Target, a response regulator receiver protein from Thermosphaera aggregans: MVGNNIIVVTVGKGWVSSLASSEKLLVYDMDSRKILAEIPSPGINIDVLEDLLDEYDASILVSTSIPEESILAIEEGGVKIHIVKPVKLEEFLENL

Starting binder, a nanobody: QVQLVESGGGSVQAGGSLRLSCAASGSISDLPEVGWFRQAPGKEREGVAALIIVFRRPYYADSVKGRFTVSLDNAKNTVYLQMNSLKPEDTALYYCAAALKSDFEEIPPEDYDYWGQGTQVTVSA

In silico complex, binder last:
Amino acid sequence: MVGNNIIVVTVGKGWVSSLASSEKLLVYDMDSRKILAEIPSPGINIDVLEDLLDEYDASILVSTSIPEESILAIEEGGVKIHIVKPVKLEEFLENL
Amino acid sequence: QVQLVESGGGSVQAGGSLRLSCAASGSISDLPEVGWFRQAPGKEREGVAALIIVFRRPYYADSVKGRFTVSLDNAKNTVYLQMNSLKPEDTALYYCAAALKSDFEEIPPEDYDYWGQGTQVTVSA
């Protein structure tokens, strides 16, 4: 049983970003509070995003926005979408 | 469209306890954030407590820390505000509200998108 509390965060220029404008995905383990990976973002390429979320057993995708047409596909993959206001990545992780 | 309904308000003497409930028309676990606010006569509405739903992460105004607890019951589709050690200055109309984007800092009312009609809490000396 691995990665029950794995979250993925869309990141750009040191901030939590939208999916569309993200530069990377941060894979973060809530239990250990460690960054597992930083991956170039697939942006709105949903097939690639779904594959990445599945590879890491992500349970939550965190972003400032997700395109409406992508939401259903992500949620059908068993991933909960969580929307936040723009915030520096360090601040987000510290307050998690 | 989310509809929120508060209940559990009433009158109590100082030092007493009340538990407020916030029920949602849809699944409350799908909301990013649920907050409790209050407004006393002649004052501006202020944030009291909030819960970031997916992380079960609570936060509180300084004036209520240690006395109030916010929680979620998924089975009952309800967010609660447990209010202990009540003081006359806690007297206010209490509102439940939901935000479509979470914020990990202060609980400003202008960031919340859906509001209940409020439930009155009165604390007598």

Residues are numbered sequentially along each chain, without antibody numbering conventions. The site spans the target's strand residues Ile60, Lys80, His82, Ile83 and Val84, loop residues Met30, Lys85, Val87 and Leu96, and helical Glu91, Phe92 and Asn95. Every structure and binding verdict here comes from computation, not experiment.

## Step 1: K101A

Q: The binder's Lys101, in CDR3, rests against the target's Ile83. Give me a call on K101A: keep, cut, or indifferent?

A: Keep; predicted binding improves, and this becomes the current lead. Ala101 touches both Ile83 and Val84, so a methyl group seems sufficient for this nonpolar patch.

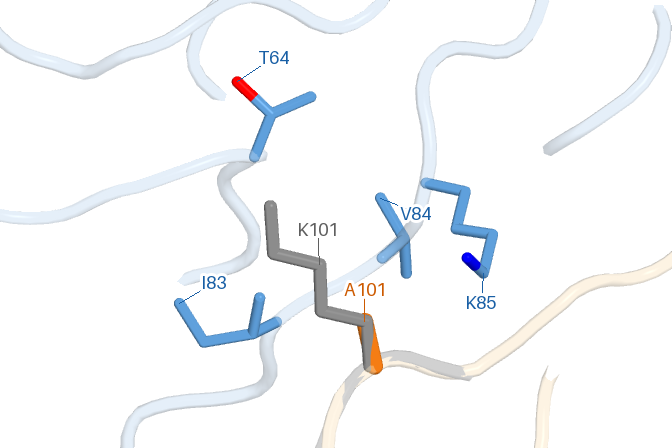
K101A near the target's Ile83, Val84 and Lys85, with the old side chain gray, the new one orange and target residues blue. Throughout, dashed lines are the polar contacts of just the one model drawn; the description keeps to bonds found in a majority of the models.

## Step 2: V54P

Q: In CDR2, Val54 contacts the target's Ile60, Lys80 and His82. Does V54P leave the target bound more firmly than the current lead does?

A: No, less firmly, by prediction. Pro54 retains only His82. Its ring probably cannot cover the surface that branched valine reaches.

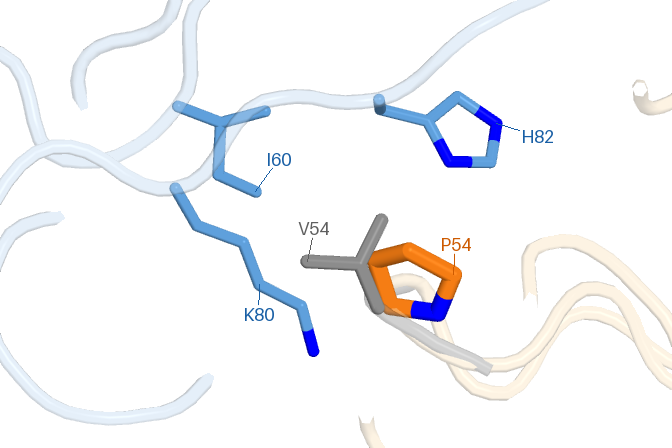
V54P beside the target's Ile60, Lys80 and His82.

## Step 3: S29Q + A101Q + F104L + D111W

Q: Ser29 has a backbone hydrogen bond with the target's Lys80, Ala101 touches Ile83 and Val84, Phe104 meets Val84, Phe92 and Asn95, and Asp111 forms a salt bridge with Lys85. Is binding lower or higher after S29Q + A101Q + F104L + D111W?

A: Much lower in the prediction, with no reliable docking. Losing the salt bridge may matter, but four simultaneous replacements leave the cause open.

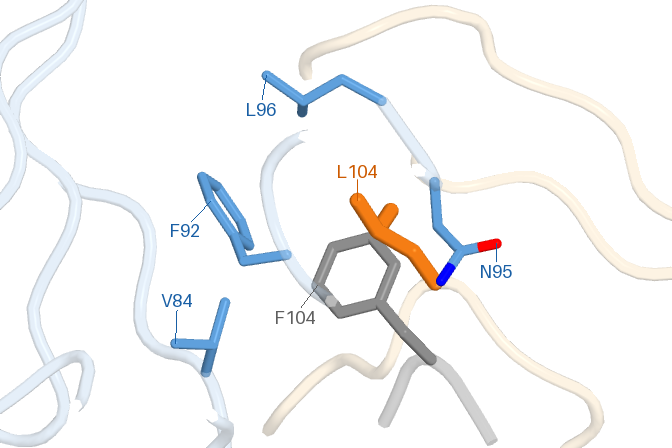
F104L with the target's Val84, Phe92, Asn95 and Leu96.

## Step 4: F55L

Q: Phe55 in CDR2 nestles among the target's Ile7, Met30, Ile60, His82 and Leu96. Is F55L harmful or helpful?

A: Very harmful, apparently: the model no longer places the binder with confidence. Leucine is also hydrophobic, so this pocket likely needs the size and flat shape of the ring.

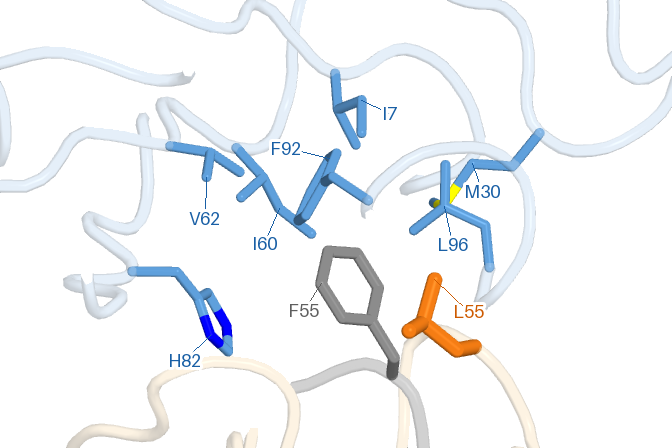
F55L among the target's Ile7, Met30, Ile60, His82 and Leu96.

## Step 5: A101W

Q: Ala101 lies against the target's Ile83 and Val84. What is your call on A101W: keep, cut, or indifferent?

A: Cut; predicted binding worsens sharply, and no dependable complex emerges. A broad, rigid indole may simply not fit against this strand.

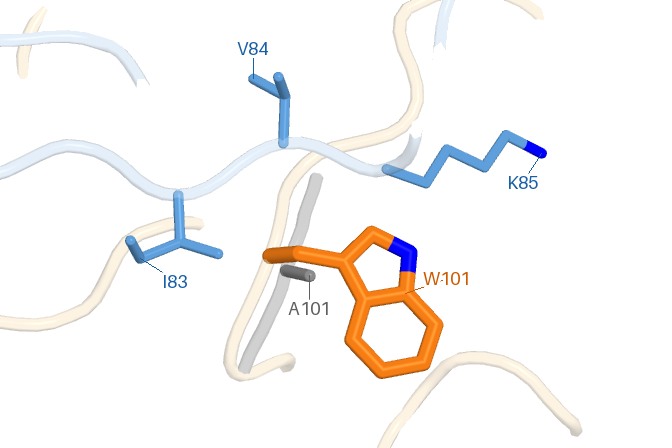
A101W next to the target's Ile83, Val84 and Lys85.

## Step 6: R57S + Y59R + S102W + F104E

Q: Arg57 hydrogen-bonds to the target's backbone at Asn95 and Leu96, and Tyr59 at Asn95. Ser102 bonds to His82 and pairs backbones with Ile83 and Lys85, while Phe104 covers Val84, Phe92 and Asn95. Does R57S + Y59R + S102W + F104E hold the target more firmly?

A: No, far less firmly by prediction, and the binder's placement is uncertain. Bulk at 102 and charge on a largely nonpolar patch at 104 are plausible causes, though neither is tested alone.

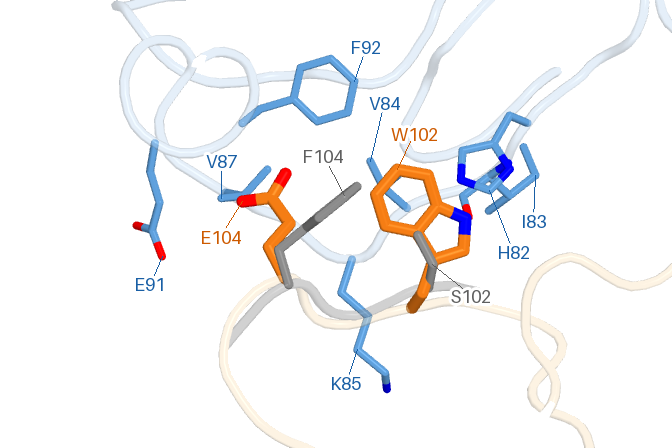
S102W and F104E, laid onto the earlier design's pose, near the target's His82, Ile83, Lys85, Glu91 and Phe92.

## Step 7: V54I + S102A + D103G + E105G

Q: Val54 touches the target's Ile60, Lys80 and His82, and Ser102 bonds to His82, Ile83 and Lys85. Asp103 grazes Lys85, and Glu105 sits near the like-charged Glu91. Is binding lower or higher after V54I + S102A + D103G + E105G?

A: Much higher, as computed, and all four carry forward. Ile54 keeps the same partners, Ala102 loses the His82 bond but preserves the backbone pairing, Gly103 still grazes Lys85, and Gly105 makes no lasting contact. Elsewhere, Ala101 gains Lys85 and Phe104 gains Val87, while the binder's Ser29 and Asp30 let go of Lys80. Relieving charge repulsion and loosening CDR3 may both help, but this step cannot divide the credit.

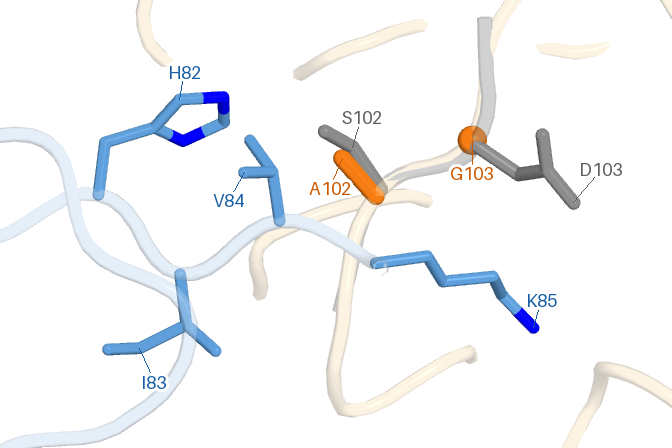
S102A and D103G along the target's His82, Ile83, Val84 and Lys85.

## Step 8: F104L

Q: Phe104 now contacts the target's Val84, Val87, Phe92 and Asn95. Is F104L alone harmful or helpful?

A: Helpful, the prediction suggests, and it joins the current lead. Leu104 touches Val87, Glu91 and Asn95, perhaps fitting more comfortably against the helix. The same replacement was part of step 3, so a group's result need not describe each member.

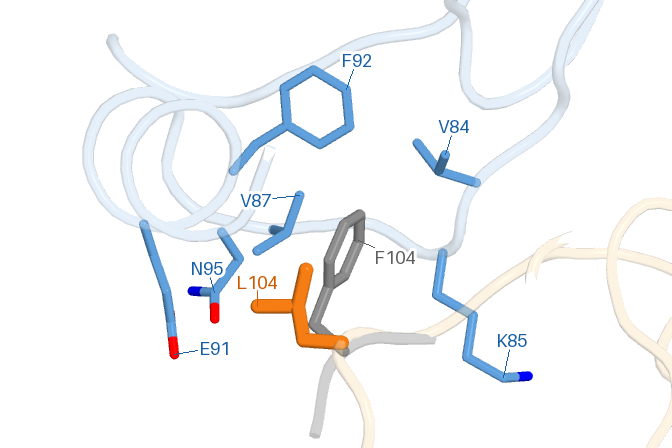
F104L with the target's Val84, Val87, Glu91, Phe92 and Asn95.

## Step 9: I54L + F55W + A102K + L104N

Q: Ile54 and Phe55 cover the target's surface around Ile60 and His82, Ala102 pairs with Ile83 and Lys85, and Leu104 meets Val87, Glu91 and Asn95. Keep, cut, or indifferent on I54L + F55W + A102K + L104N?

A: Cut; predicted binding falls steeply, leaving no trustworthy arrangement. Tryptophan could crowd the pocket, lysine could repel Lys85, and asparagine gives up hydrophobic surface, but these effects cannot be separated.

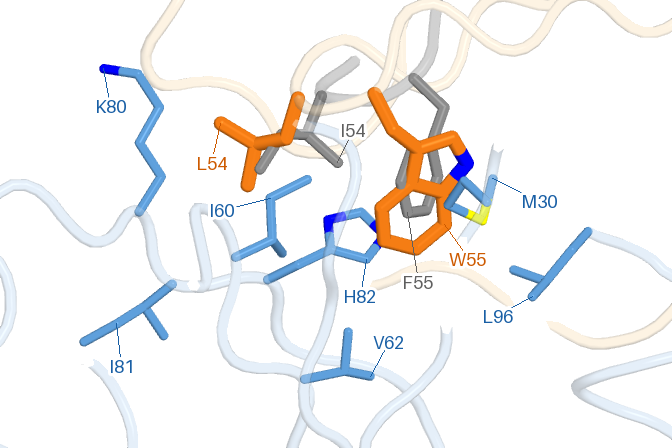
F55W and I54L near the target's Met30, Ile60, Lys80, His82 and Leu96.

## Step 10: D30S

Q: Asp30, in CDR1, has no stable contact with the target in the current lead. I'm curious: does D30S leave the target bound more firmly?

A: No, less firmly, according to the model. Ser30 makes no stable contact either, so the contacts do not explain the loss.

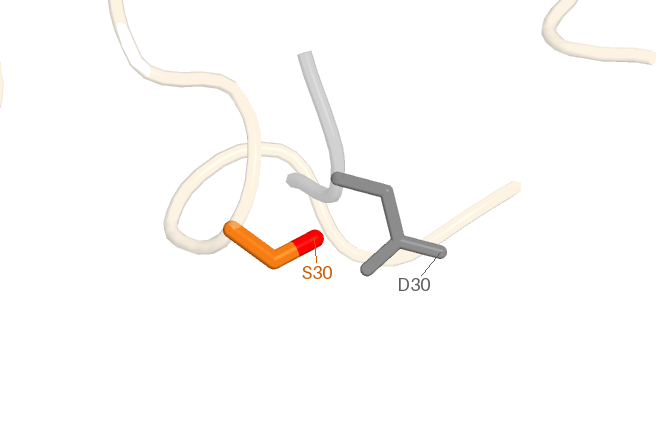
D30S, with no target residue close enough to draw.

## Step 11: I54V

Q: Ile54 rests on the target's Ile60, Lys80 and His82. Is binding lower or higher after I54V?

A: Neither; predicted binding is essentially the same, and Ile54 stays. Valine reaches the same partners, suggesting that the extra carbon contributed little to step 7.

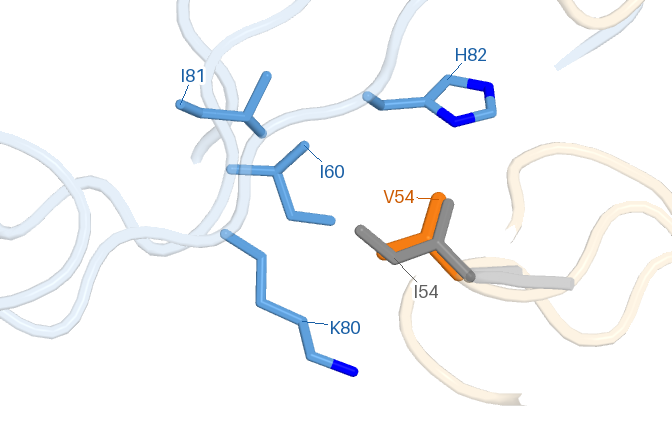
I54V against the target's Ile60, Lys80 and His82.

## Step 12: P108L

Q: Pro108, in CDR3, makes no persistent contact with the target. Is P108L harmful or helpful?

A: Helpful, going by the prediction, and the current lead takes it up. Leu108 also stays off the target, so contacts offer no explanation. An effect on loop shape is only a guess.

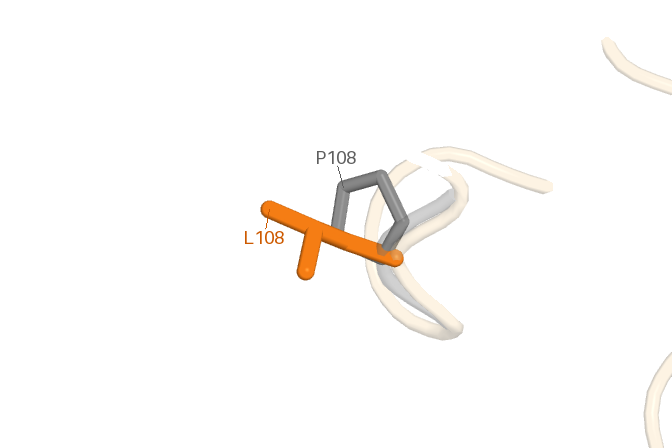
P108L, with no target residue within drawing range.

## Step 13: G105E

Q: Gly105 has no regular partner on the target. Give me a call on G105E: keep, cut, or indifferent?

A: Cut; predicted binding worsens. Glu105 only brushes the target's Asn95, and the binder's Arg57 gains a hydrogen bond and packing there, without rescuing the design. Glutamate sat near the target's Glu91 earlier, so repulsion is possible, as is lost glycine flexibility.

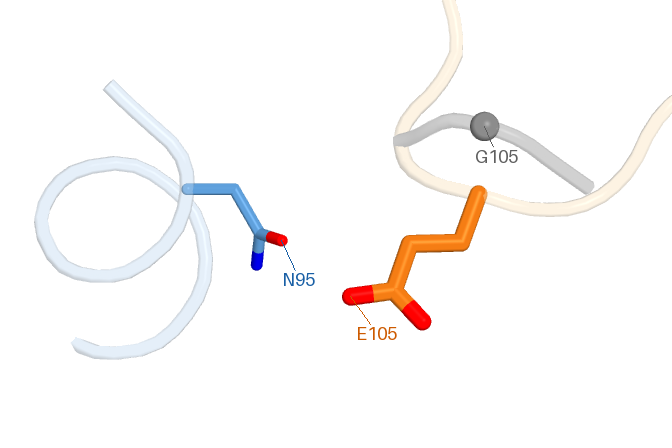
G105E near the target's Asn95.

## Step 14: I54T + F55L + Y59M + L104I

Q: Ile54 touches the target's Ile60, Lys80 and His82, and Phe55 meets Met30, Ile60, His82 and Leu96. Tyr59 skims Asn95, and Leu104 lies on Val87, Glu91 and Asn95. Is the target held more firmly after I54T + F55L + Y59M + L104I?

A: No, far less firmly in the model. Thr54 and Leu55 retain only His82, although threonine adds a hydrogen bond to it. Met59 loses contact, and Ile104 adds Phe92. Diminished CDR2 packing is the likely cause, consistent with F55L alone in step 4.

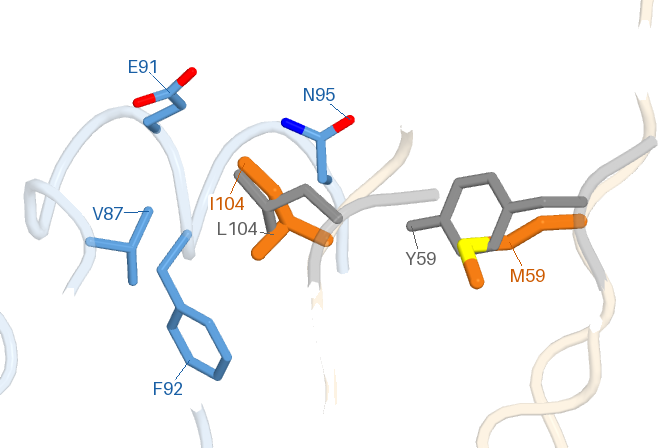
L104I and Y59M, with the target's Val87, Glu91, Phe92 and Asn95.

## Step 15: A101K

Q: Ala101 now contacts the target's Ile83, Val84 and Lys85. Is binding lower or higher after A101K?

A: Neither; the prediction is essentially unchanged, and Ala101 stays. Lys101 keeps those contacts and hydrogen-bonds to the backbone of Thr64, while Leu104 gains Phe92. Alanine's advantage in step 1 thus seems to depend on the surrounding loop. A flexible chain can apparently be accommodated where tryptophan earlier could not.

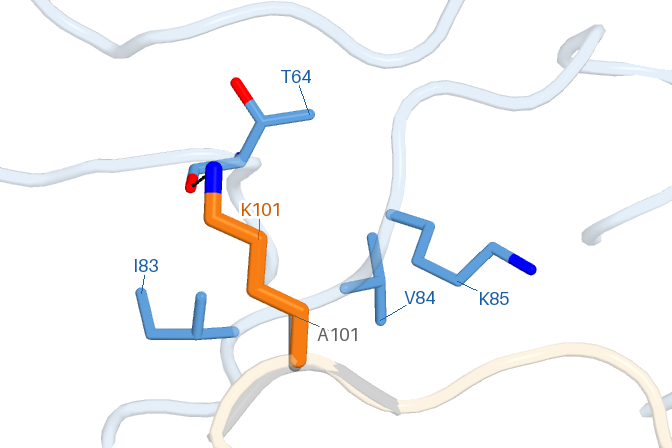
A101K beside the target's Thr64, Ile83, Val84 and Lys85.

## Step 16: F55P

Q: Phe55 sits among the target's Met30, Ile60, His82 and Leu96. Is F55P harmful or helpful?

A: Severely harmful, by prediction. Pro55 reaches only Leu96. New backbone hydrogen bonds, from the binder's Ser29 to Lys80 and from Ile54 to His82, evidently cannot make up for the vacated pocket.

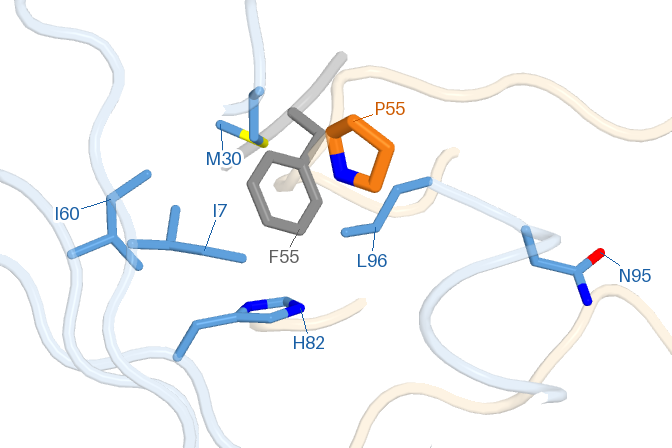
F55P among the target's Met30, Ile60, His82 and Leu96.

## Step 17: G103D

Q: Gly103 makes only glancing contact with the target's Lys85. Your call on G103D: keep, cut, or indifferent?

A: Cut; predicted binding worsens. Asp103 leans on Lys85 but forms no salt bridge. Glycine may better allow the bend beside the paired backbone at 102.

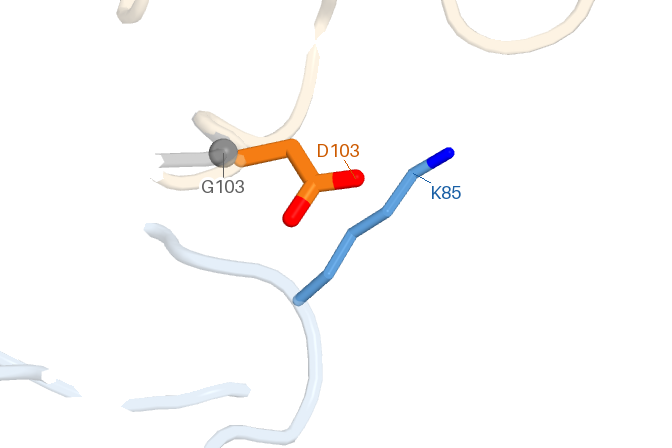
G103D next to the target's Lys85.

## Step 18: I54V

Q: Ile54 still contacts the target's Ile60, Lys80 and His82. With Leu108 now present, does I54V leave the target bound more firmly?

A: No, about as firmly, by prediction, so Ile54 remains. Val54 keeps the same partners, and the binder's Asp30 comes near the target's like-charged Glu75. Either branched side chain seems adequate.

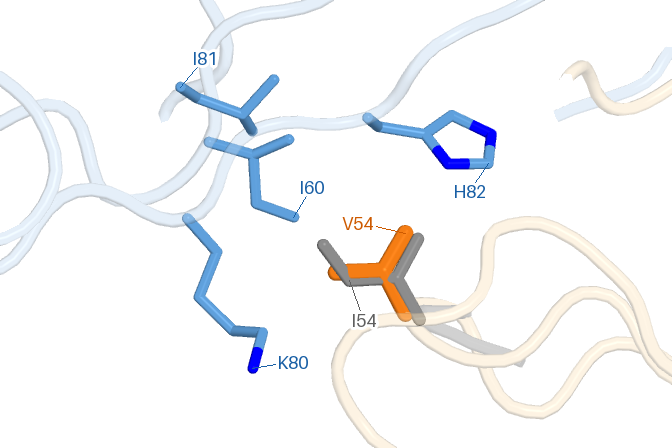
I54V with the target's Ile60, Lys80 and His82.

## What the predictions favor

The best design is the one from step 12, carrying V54I + K101A + S102A + D103G + F104L + E105G + P108L. Its modelled interface is confident, and its predicted binding is far better than the starting nanobody's.

Final sequence: QVQLVESGGGSVQAGGSLRLSCAASGSISDLPEVGWFRQAPGKEREGVAALIIIFRRPYYADSVKGRFTVSLDNAKNTVYLQMNSLKPEDTALYYCAAALAAGLGEILPEDYDYWGQGTQVTVSA

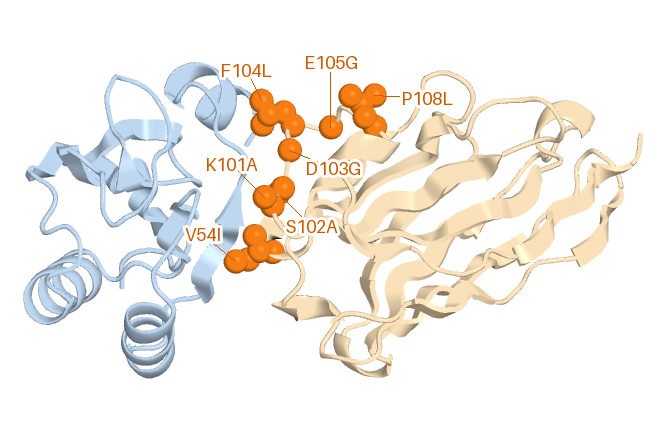
The final complex, with the target pale blue, the binder pale orange and side chains that differ from the start as orange spheres.

In CDR2, the predictions favor phenylalanine at 55, filling the target's pocket of Met30, Ile60, His82 and Leu96. Beside it, position 54 suits valine or isoleucine against Ile60, Lys80 and His82.

In CDR3, they favor backbone pairing from 102 to the target's Ile83 and Lys85, which alanine provides. Position 101 accepts alanine or, in the final loop, lysine. Leucine at 104 suits the surface of Val87, Glu91 and Asn95, and glycines are preferred at 103 and 105. Asp111 keeps its salt bridge with Lys85, though it is never tested alone. Asp30 and Leu108 are also favored, for reasons the contacts do not reveal.

The predictions argue against leucine or proline at 55, proline at 54, tryptophan at 101, and restoring the acidic side chains at 103 and 105.